# Mutating a nanobody against UPF0122 protein CHY_1435

The starting design is a 125-residue nanobody (VHH) that sets all three CDRs against a mostly helical surface of its target, UPF0122 protein CHY_1435 from Carboxydothermus. All structures and binding outcomes here come from computation, not measurement.

Target sequence: MIDEFARNGSLLELYGGLLTEKQREILELYYIENWSLAEIAEYLKISRQGVYDILQRAIRQLNIFEEKLGLLRKNEQKIARYNNILMKMQELLGEDNYKLLLPYFEEIKNLFD

Starting nanobody: QVQLVESGGGLVQAGGSLRLSCAASGSDLRLYRVGWYRQAPGKQRELVAAISIFGGTNYADSVKGRFTISRGNAKNTVYLQMNSLSVEDTAVYYCAAGERPRGGDYFSPDAMDYWGQGTQVTVSS

Folding the sequences together gives this model.
Amino acid sequence: MIDEFARNGSLLELYGGLLTEKQREILELYYIENWSLAEIAEYLKISRQGVYDILQRAIRQLNIFEEKLGLLRKNEQKIARYNNILMKMQELLGEDNYKLLLPYFEEIKNLFD
Amino acid sequence: QVQLVESGGGLVQAGGSLRLSCAASGSDLRLYRVGWYRQAPGKQRELVAAISIFGGTNYADSVKGRFTISRGNAKNTVYLQMNSLSVEDTAVYYCAAGERPRGGDYFSPDAMDYWGQGTQVTVSS
Repeated sequence: MIDEFARNGSLLELYGGLLTEKQREILELYYIENWSLAEIAEYLKISRQGVYDILQRAIRQLNIFEEKLGLLRKNEQKIARYNNILMKMQELLGEDNYKLLLPYFEEIKNLFD
Repeated sequence: QVQLVESGGGLVQAGGSLRLSCAASGSDLRLYRVGWYRQAPGKQRELVAAISIFGGTNYADSVKGRFTISRGNAKNTVYLQMNSLSVEDTAVYYCAAGERPRGGDYFSPDAMDYWGQGTQVTVSS
């Protein structure tokens, strides 16, 4: 089960370009830079409640985008299938041969970005 | 700054229920992530349940399905509903609030900034 914090960070990565600059900036400070609401409020010269309200609205928008486009769900399905395939390959190859191939498996995984 | 006061503890028979309250003053508790922690004699303080500023919840495995954390309709309060209590739930229960969305050890007591005084829960067999 994906933690709420991690999920919202992933949605920001996928859909942040569809948000206003202000929404994106505040989400990045909170989810990427680990700033408190108080720190963001001081930096932007708005109230803590104002920061909370912008975050809440932006999160709601991100969830609407995911409901319609499903990019996070689709990526999770791809990674799960990839990991299952790797597990079966490790069983067939044995530990030593699997280790020799790890760099190539990492290259394949990076194609999902 | 936020000040936290726990209430609702007491003596209860095994299988019973209690509802703990964490009342806050000095700041709006909805702007903080909040956790309930407990400490039994001779043990380290451990997370029981946490709730994010947007309502996402997390529970220790030992309490899943029995305990529920929630924010109250009344302002500035967080609750812990404890059902199906057993003697292993006997502890001092603490409410804590954190300012940062993710601390070092996300649910570690060290990641929380403000603490209440605690309320005793004793479960008798």

Numbering runs sequentially along each chain, not by an antibody scheme. In CDR1, Leu31 lies against target Leu37, Arg48 and Tyr52, while Ser27 and Tyr32 hydrogen-bond to that arginine. In CDR2, Ile53 and Phe54 cover a largely hydrophobic patch around target Tyr52, and Ser52 and the Gly56 backbone hydrogen-bond to target Glu4. In CDR3, Arg100, Pro101 and Arg102 gather around target Asn34, with salt bridges from Arg100 to target Glu39 and from Arg102 to target Asp3.

Each step mutates the parent, meaning the best design so far, and is compared with it.

## Step 1: Asp28→Glu

Asp28 in CDR1 only grazes target Gln49. Lengthening it to glutamate is predicted to be harmless but brings no gain, so the parent stays. Glu28 makes the same marginal contact, which suggests that the extra reach finds nothing useful.

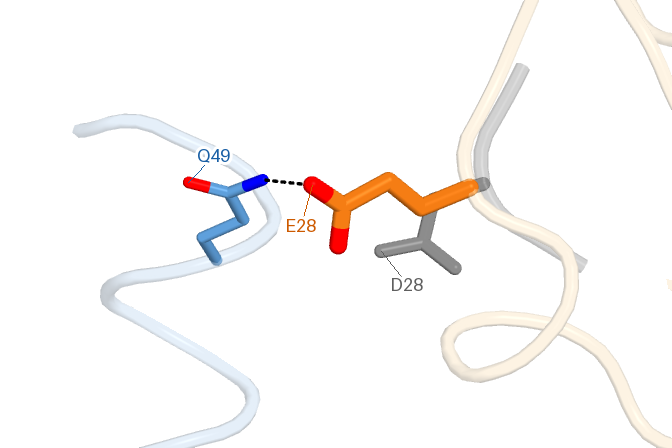
Asp28→Glu beside target Gln49, with the old side chain in gray, the new one in orange and the target in blue. These views use one predicted model apiece and draw its polar contacts as dashes; the discussion ignores those that don't recur across predictions.

## Step 2: Glu99→Gln

Glu99 in CDR3 brushes target Ser36, Leu37 and Ala38, and glutamine keeps its shape while removing its charge. The variant ranks far worse and is dropped. It cannot be placed reliably on the target. The carboxylate may matter for electrostatics or loop shape, but its light contacts do not explain so large a loss.

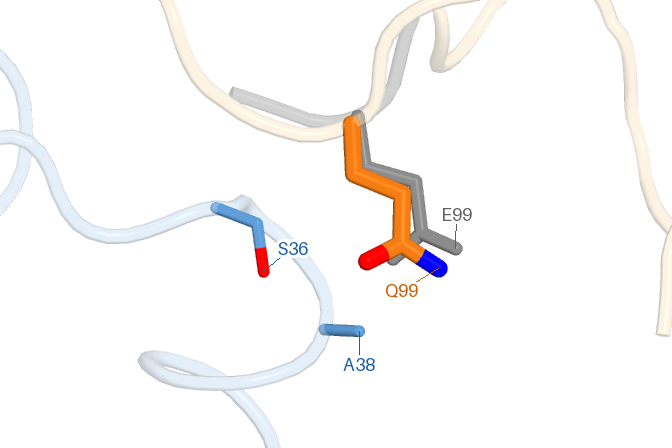
Glu99→Gln with target Ser36 and Ala38.

## Step 3: Phe54→Leu

Phe54 in CDR2 rests on a target helix, across Tyr52, Leu55, Gln56 and Ile59. With leucine here the design ranks better and becomes the parent. Leu54 gives up Tyr52 but keeps the other contacts. A smaller, branched side chain may fit this helical surface more comfortably than a flat ring.

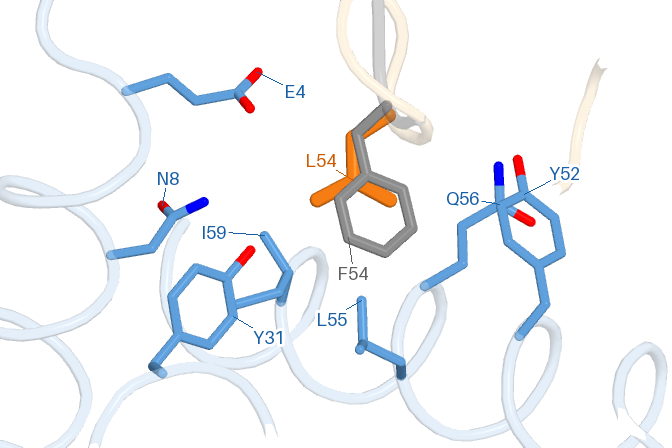
Phe54→Leu among target residues including Tyr52, Leu55, Gln56 and Ile59.

## Step 4: Arg102→Thr

In this parent, CDR3's Arg102 leans on target Phe5 and hydrogen-bonds through its backbone to target Asn34. Threonine is predicted to be tolerated, without improving on the parent, and is not kept. Thr102 preserves both interactions, so a long, positive side chain appears unnecessary.

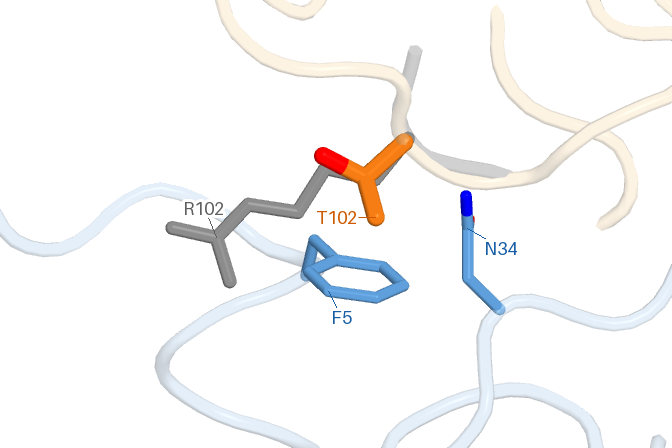
Arg102→Thr with target Phe5 and Asn34.

## Step 5: Ile53→Arg

Ile53 in CDR2 nestles against target Tyr30, Leu37 and Tyr52, with a backbone hydrogen bond to Tyr52. Arginine is predicted to be severely damaging, and the parent stands. No dependable binding pose emerges, probably because a long, charged side chain is hard to accommodate among these aromatic and aliphatic groups.

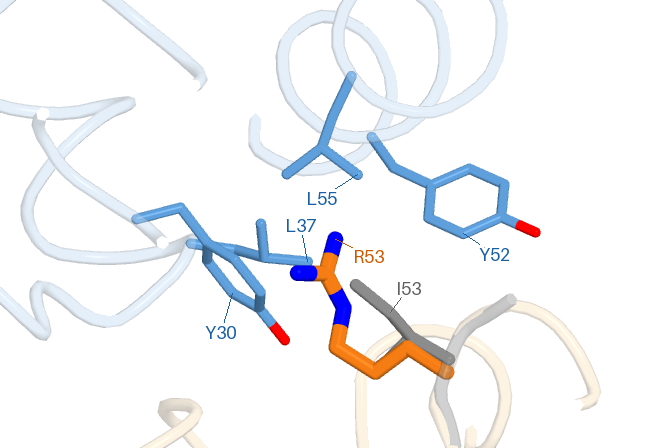
Ile53→Arg laid onto the parent's pose, with target Tyr30, Leu37, Tyr52 and Leu55.

## Step 6: Arg102→Asn

A short amide replaces Arg102, which touches target Phe5 and bonds through its backbone to target Asn34. The mutation is predicted to be advantageous and joins Leu54 in the parent. Asn102 leaves Phe5, keeps the backbone bond and adds a side-chain hydrogen bond to Asn34. Elsewhere, binder Ile53 gains contact with target Leu55, and binder Tyr32 loses its bond to target Arg48. Since threonine gave neither the added Asn34 bond nor an improvement, that bond is a plausible source of the gain.

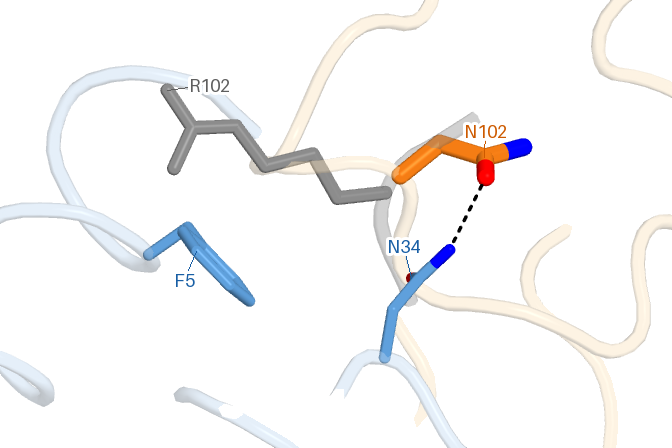
Arg102→Asn with target Phe5 and Asn34.

## Step 7: Gly103→Ile

Gly103 in CDR3 lies at the fringe of target Phe5 and Asn34. Isoleucine ranks worse, so glycine stays. Ile103 only skims Asn34. Binder Tyr32 regains its bond to target Arg48, but the Asn102 side-chain bond to Asn34 and the Gly56 bond to target Glu4 disappear. A bulky, β-branched residue may distort a loop that relies on glycine's flexibility.

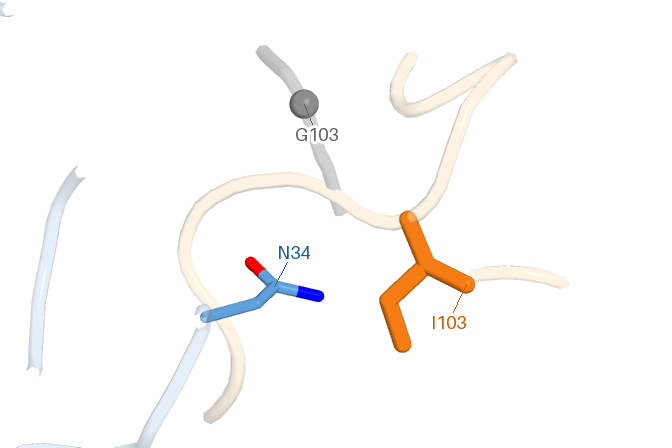
Gly103→Ile near target Asn34, with the parent laid onto the variant's pose.

## Step 8: Glu99→Gln

Glutamine again replaces Glu99, now in the parent carrying Leu54 and Asn102, where the glutamate still lightly touches target Ser36, Leu37 and Ala38. The change is predicted to be very harmful and is discarded. Once more there is no reliable pose, so the apparent need for the charge persists in this background.

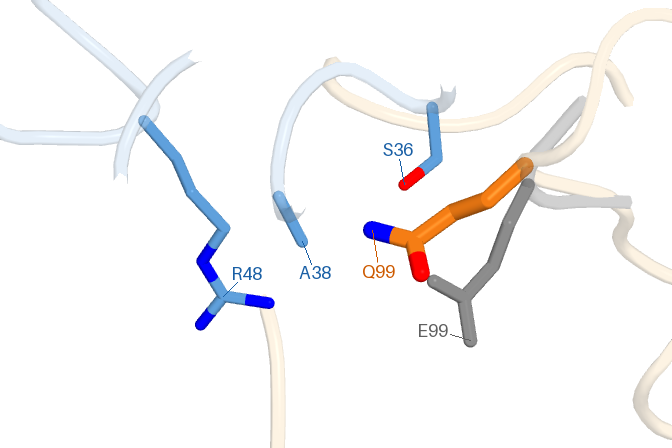
Glu99→Gln laid onto the parent's pose, with target Ser36, Ala38 and Arg48.

## Step 9: Gly55→Arg

Gly55 in CDR2 makes glancing contact with target Glu4. Arginine leaves the ranking about level, and the parent is retained. Despite their opposite charges, Arg55 forms no salt bridge with Glu4 and hardly meets it, perhaps because it points into solvent. Binder Tyr32 recovers its bond to target Arg48, with no evident benefit.

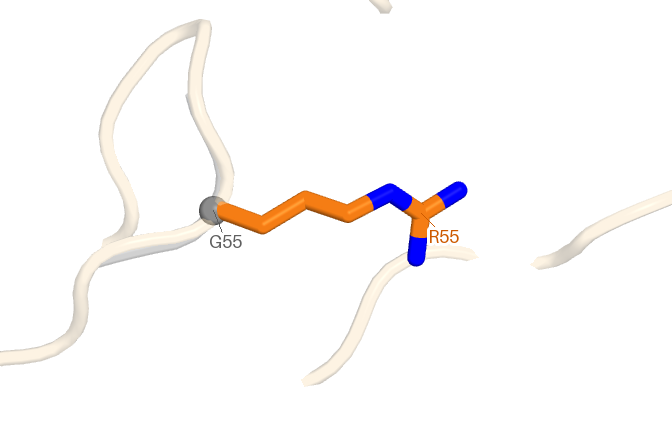
Gly55→Arg, with no target residue close enough to be drawn.

## Step 10: Leu31→Trp

Leu31 in CDR1 sits against target Leu37, Arg48 and Tyr52. The much larger tryptophan is predicted to be tolerated, though no better, and is not carried forward. Trp31 keeps those contacts and extends to target Gln49, to which binder Arg30 now hydrogen-bonds. Binder Ile53, however, loses its packing against Tyr52, so the gains and the loss may cancel.

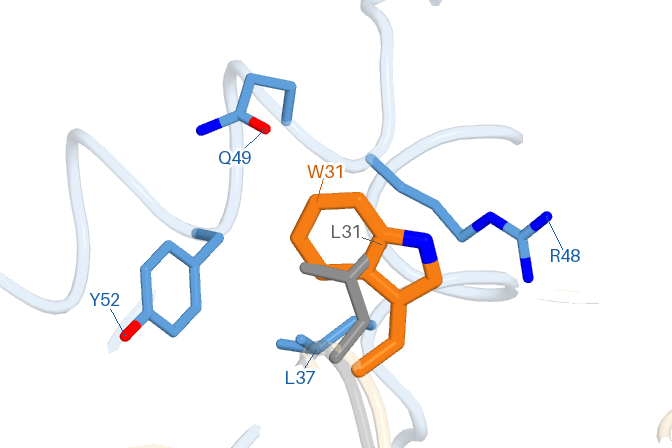
Leu31→Trp with target Leu37, Arg48, Gln49 and Tyr52.

## Step 11: Arg100→Ala

Arg100 in CDR3 forms a salt bridge with target Glu39 and a hydrogen bond to the backbone of target Asn34. Cut back to alanine, the design ranks far worse and is set aside. Ala100 makes neither interaction and only grazes target Asn34 and Ser36. Binder Asn102 also loses its side-chain bond, and Ile53 its contact with target Leu55, although the Tyr32 bond returns. The arginine likely anchors CDR3 and helps position the rest of the interface.

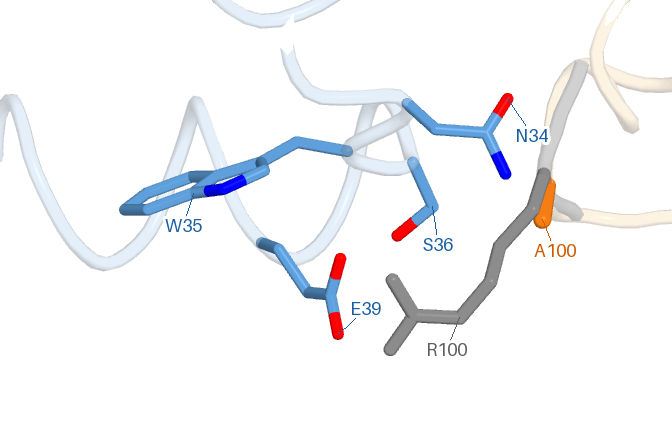
Arg100→Ala with target Asn34, Trp35, Ser36 and Glu39.

## Step 12: Glu99→Ala

Alanine removes both the charge and most of the length of Glu99, which borders target Ser36, Leu37 and Ala38. This is predicted to be highly damaging, and the parent is unchanged. The variant finds no convincing position on the target. A small nonpolar residue seems no better a substitute for the carboxylate than glutamine's amide.

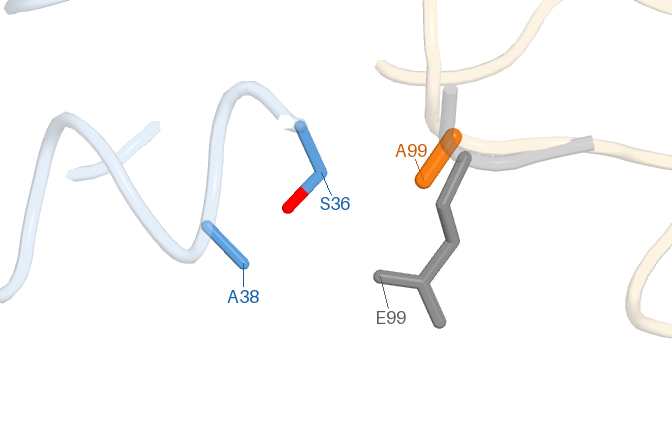
Glu99→Ala laid onto the parent's pose, with target Ser36 and Ala38.

## Step 13: Ile53→Glu

Ile53 now contacts target Tyr30, Leu37, Tyr52 and Leu55, and its backbone bonds to Tyr52. Glutamate ranks far worse, so isoleucine remains. Glu53 keeps the backbone bond and hydrogen-bonds to Tyr30, but the hydrophobic packing is gone. Binder Leu54 also loses target Ile59, and Asn102 its side-chain bond to target Asn34. Together with the arginine result, this suggests that the patch rejects charge of either sign, and that a new hydrogen bond cannot repay the lost packing.

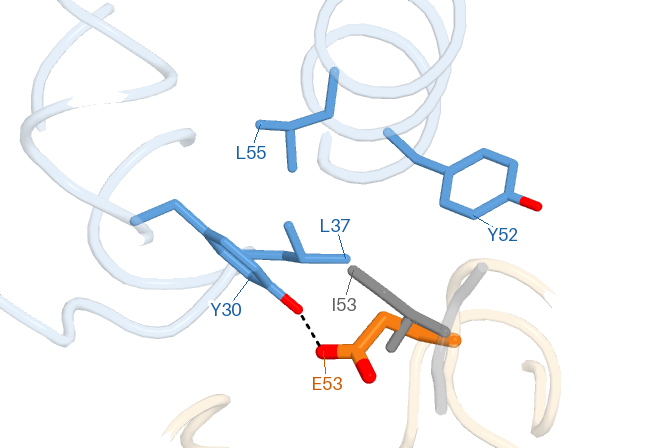
Ile53→Glu with target Tyr30, Leu37, Tyr52 and Leu55.

## Step 14: Thr57→Val

Thr57 in CDR2 has no lasting contact with the target, and valine swaps its hydroxyl for a methyl. The swap is predicted to be harmless, with no advantage, and the parent stays. Val57 also remains off the target, while the Tyr32 bond to target Arg48 reappears. The hydroxyl seems dispensable when the shape is preserved.

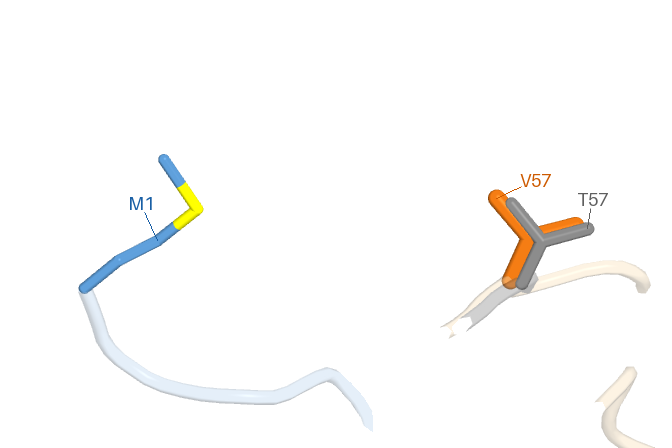
Thr57→Val with target Met1.

## Step 15: Glu99→Ser

Serine puts a short, polar side chain in place of Glu99, at the edge of target Ser36, Leu37 and Ala38. The result ranks far worse and is not kept. It has no trustworthy pose. Amide, methyl and hydroxyl replacements all fare alike, which points to the negative charge, though the contacts do not reveal its role.

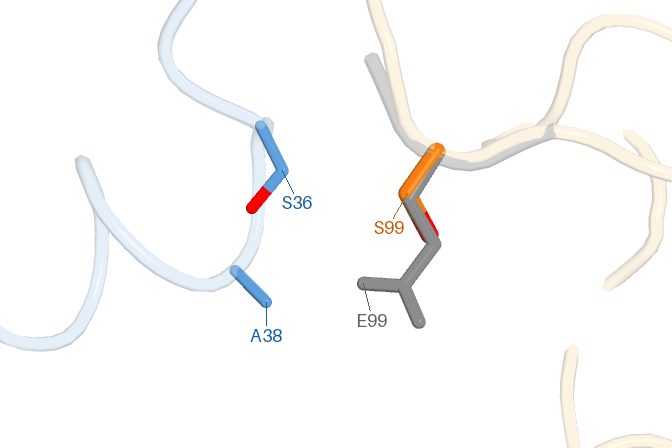
Glu99→Ser laid onto the parent's pose, with target Ser36 and Ala38.

## Step 16: Thr57→Arg

A long, positive side chain replaces Thr57, which does not consistently touch the target. The mutation is predicted to be harmful, and threonine is retained. Arg57 finds no stable partner on the target either, so the contacts leave the loss unexplained. Since valine is tolerated, the loop may prefer a compact, β-branched residue here.

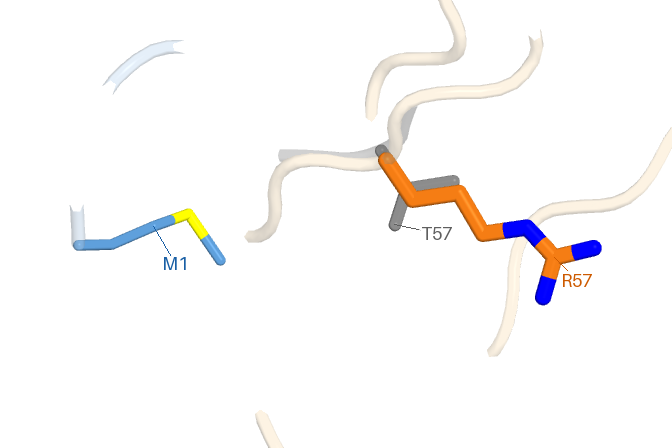
Thr57→Arg with target Met1.

## The final design: Phe54→Leu/Arg102→Asn

The best design carries Phe54→Leu/Arg102→Asn and ranks far better than the start. Its interface is predicted with moderate confidence.

Final nanobody: QVQLVESGGGLVQAGGSLRLSCAASGSDLRLYRVGWYRQAPGKQRELVAAISILGGTNYADSVKGRFTISRGNAKNTVYLQMNSLSVEDTAVYYCAAGERPNGGDYFSPDAMDYWGQGTQVTVSS

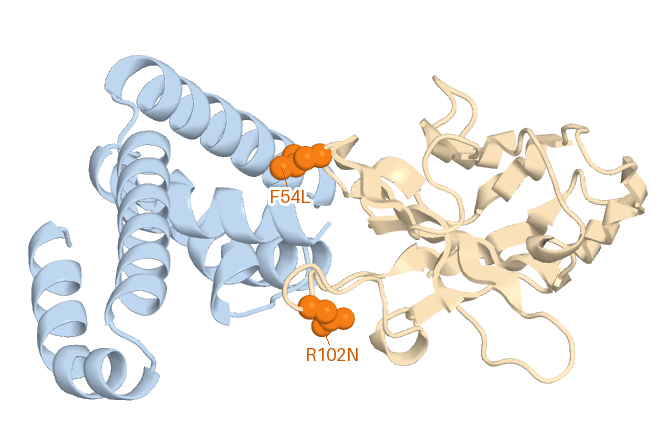
The whole final complex, with the target in pale blue, the binder in pale orange and the side chains changed by Phe54→Leu/Arg102→Asn as orange spheres.

## What this target wants from a binder

The predictions favor a hydrophobic center made of binder Ile53, against target Tyr30, Leu37, Tyr52 and Leu55, and binder Leu54, against target Leu55, Gln56 and Ile59. Leucine is preferred to phenylalanine at 54, while position 31 accepts leucine or tryptophan over target Leu37, Arg48 and Tyr52. Binder Pro101 adds packing against target Phe5, Tyr30 and Asn34, and Ser52 and the Gly56 backbone bond to target Glu4, although these binder positions are untested.

In CDR3, the predictions favor specific polar side chains: arginine at 100 to reach target Glu39 and the Asn34 backbone, asparagine at 102 to hydrogen-bond with Asn34, and glutamate at 99 despite its faint contacts. They argue against charge at binder position 53, neutral replacements for Glu99, truncation of Arg100, a bulky residue such as isoleucine at 103, and arginine at 57.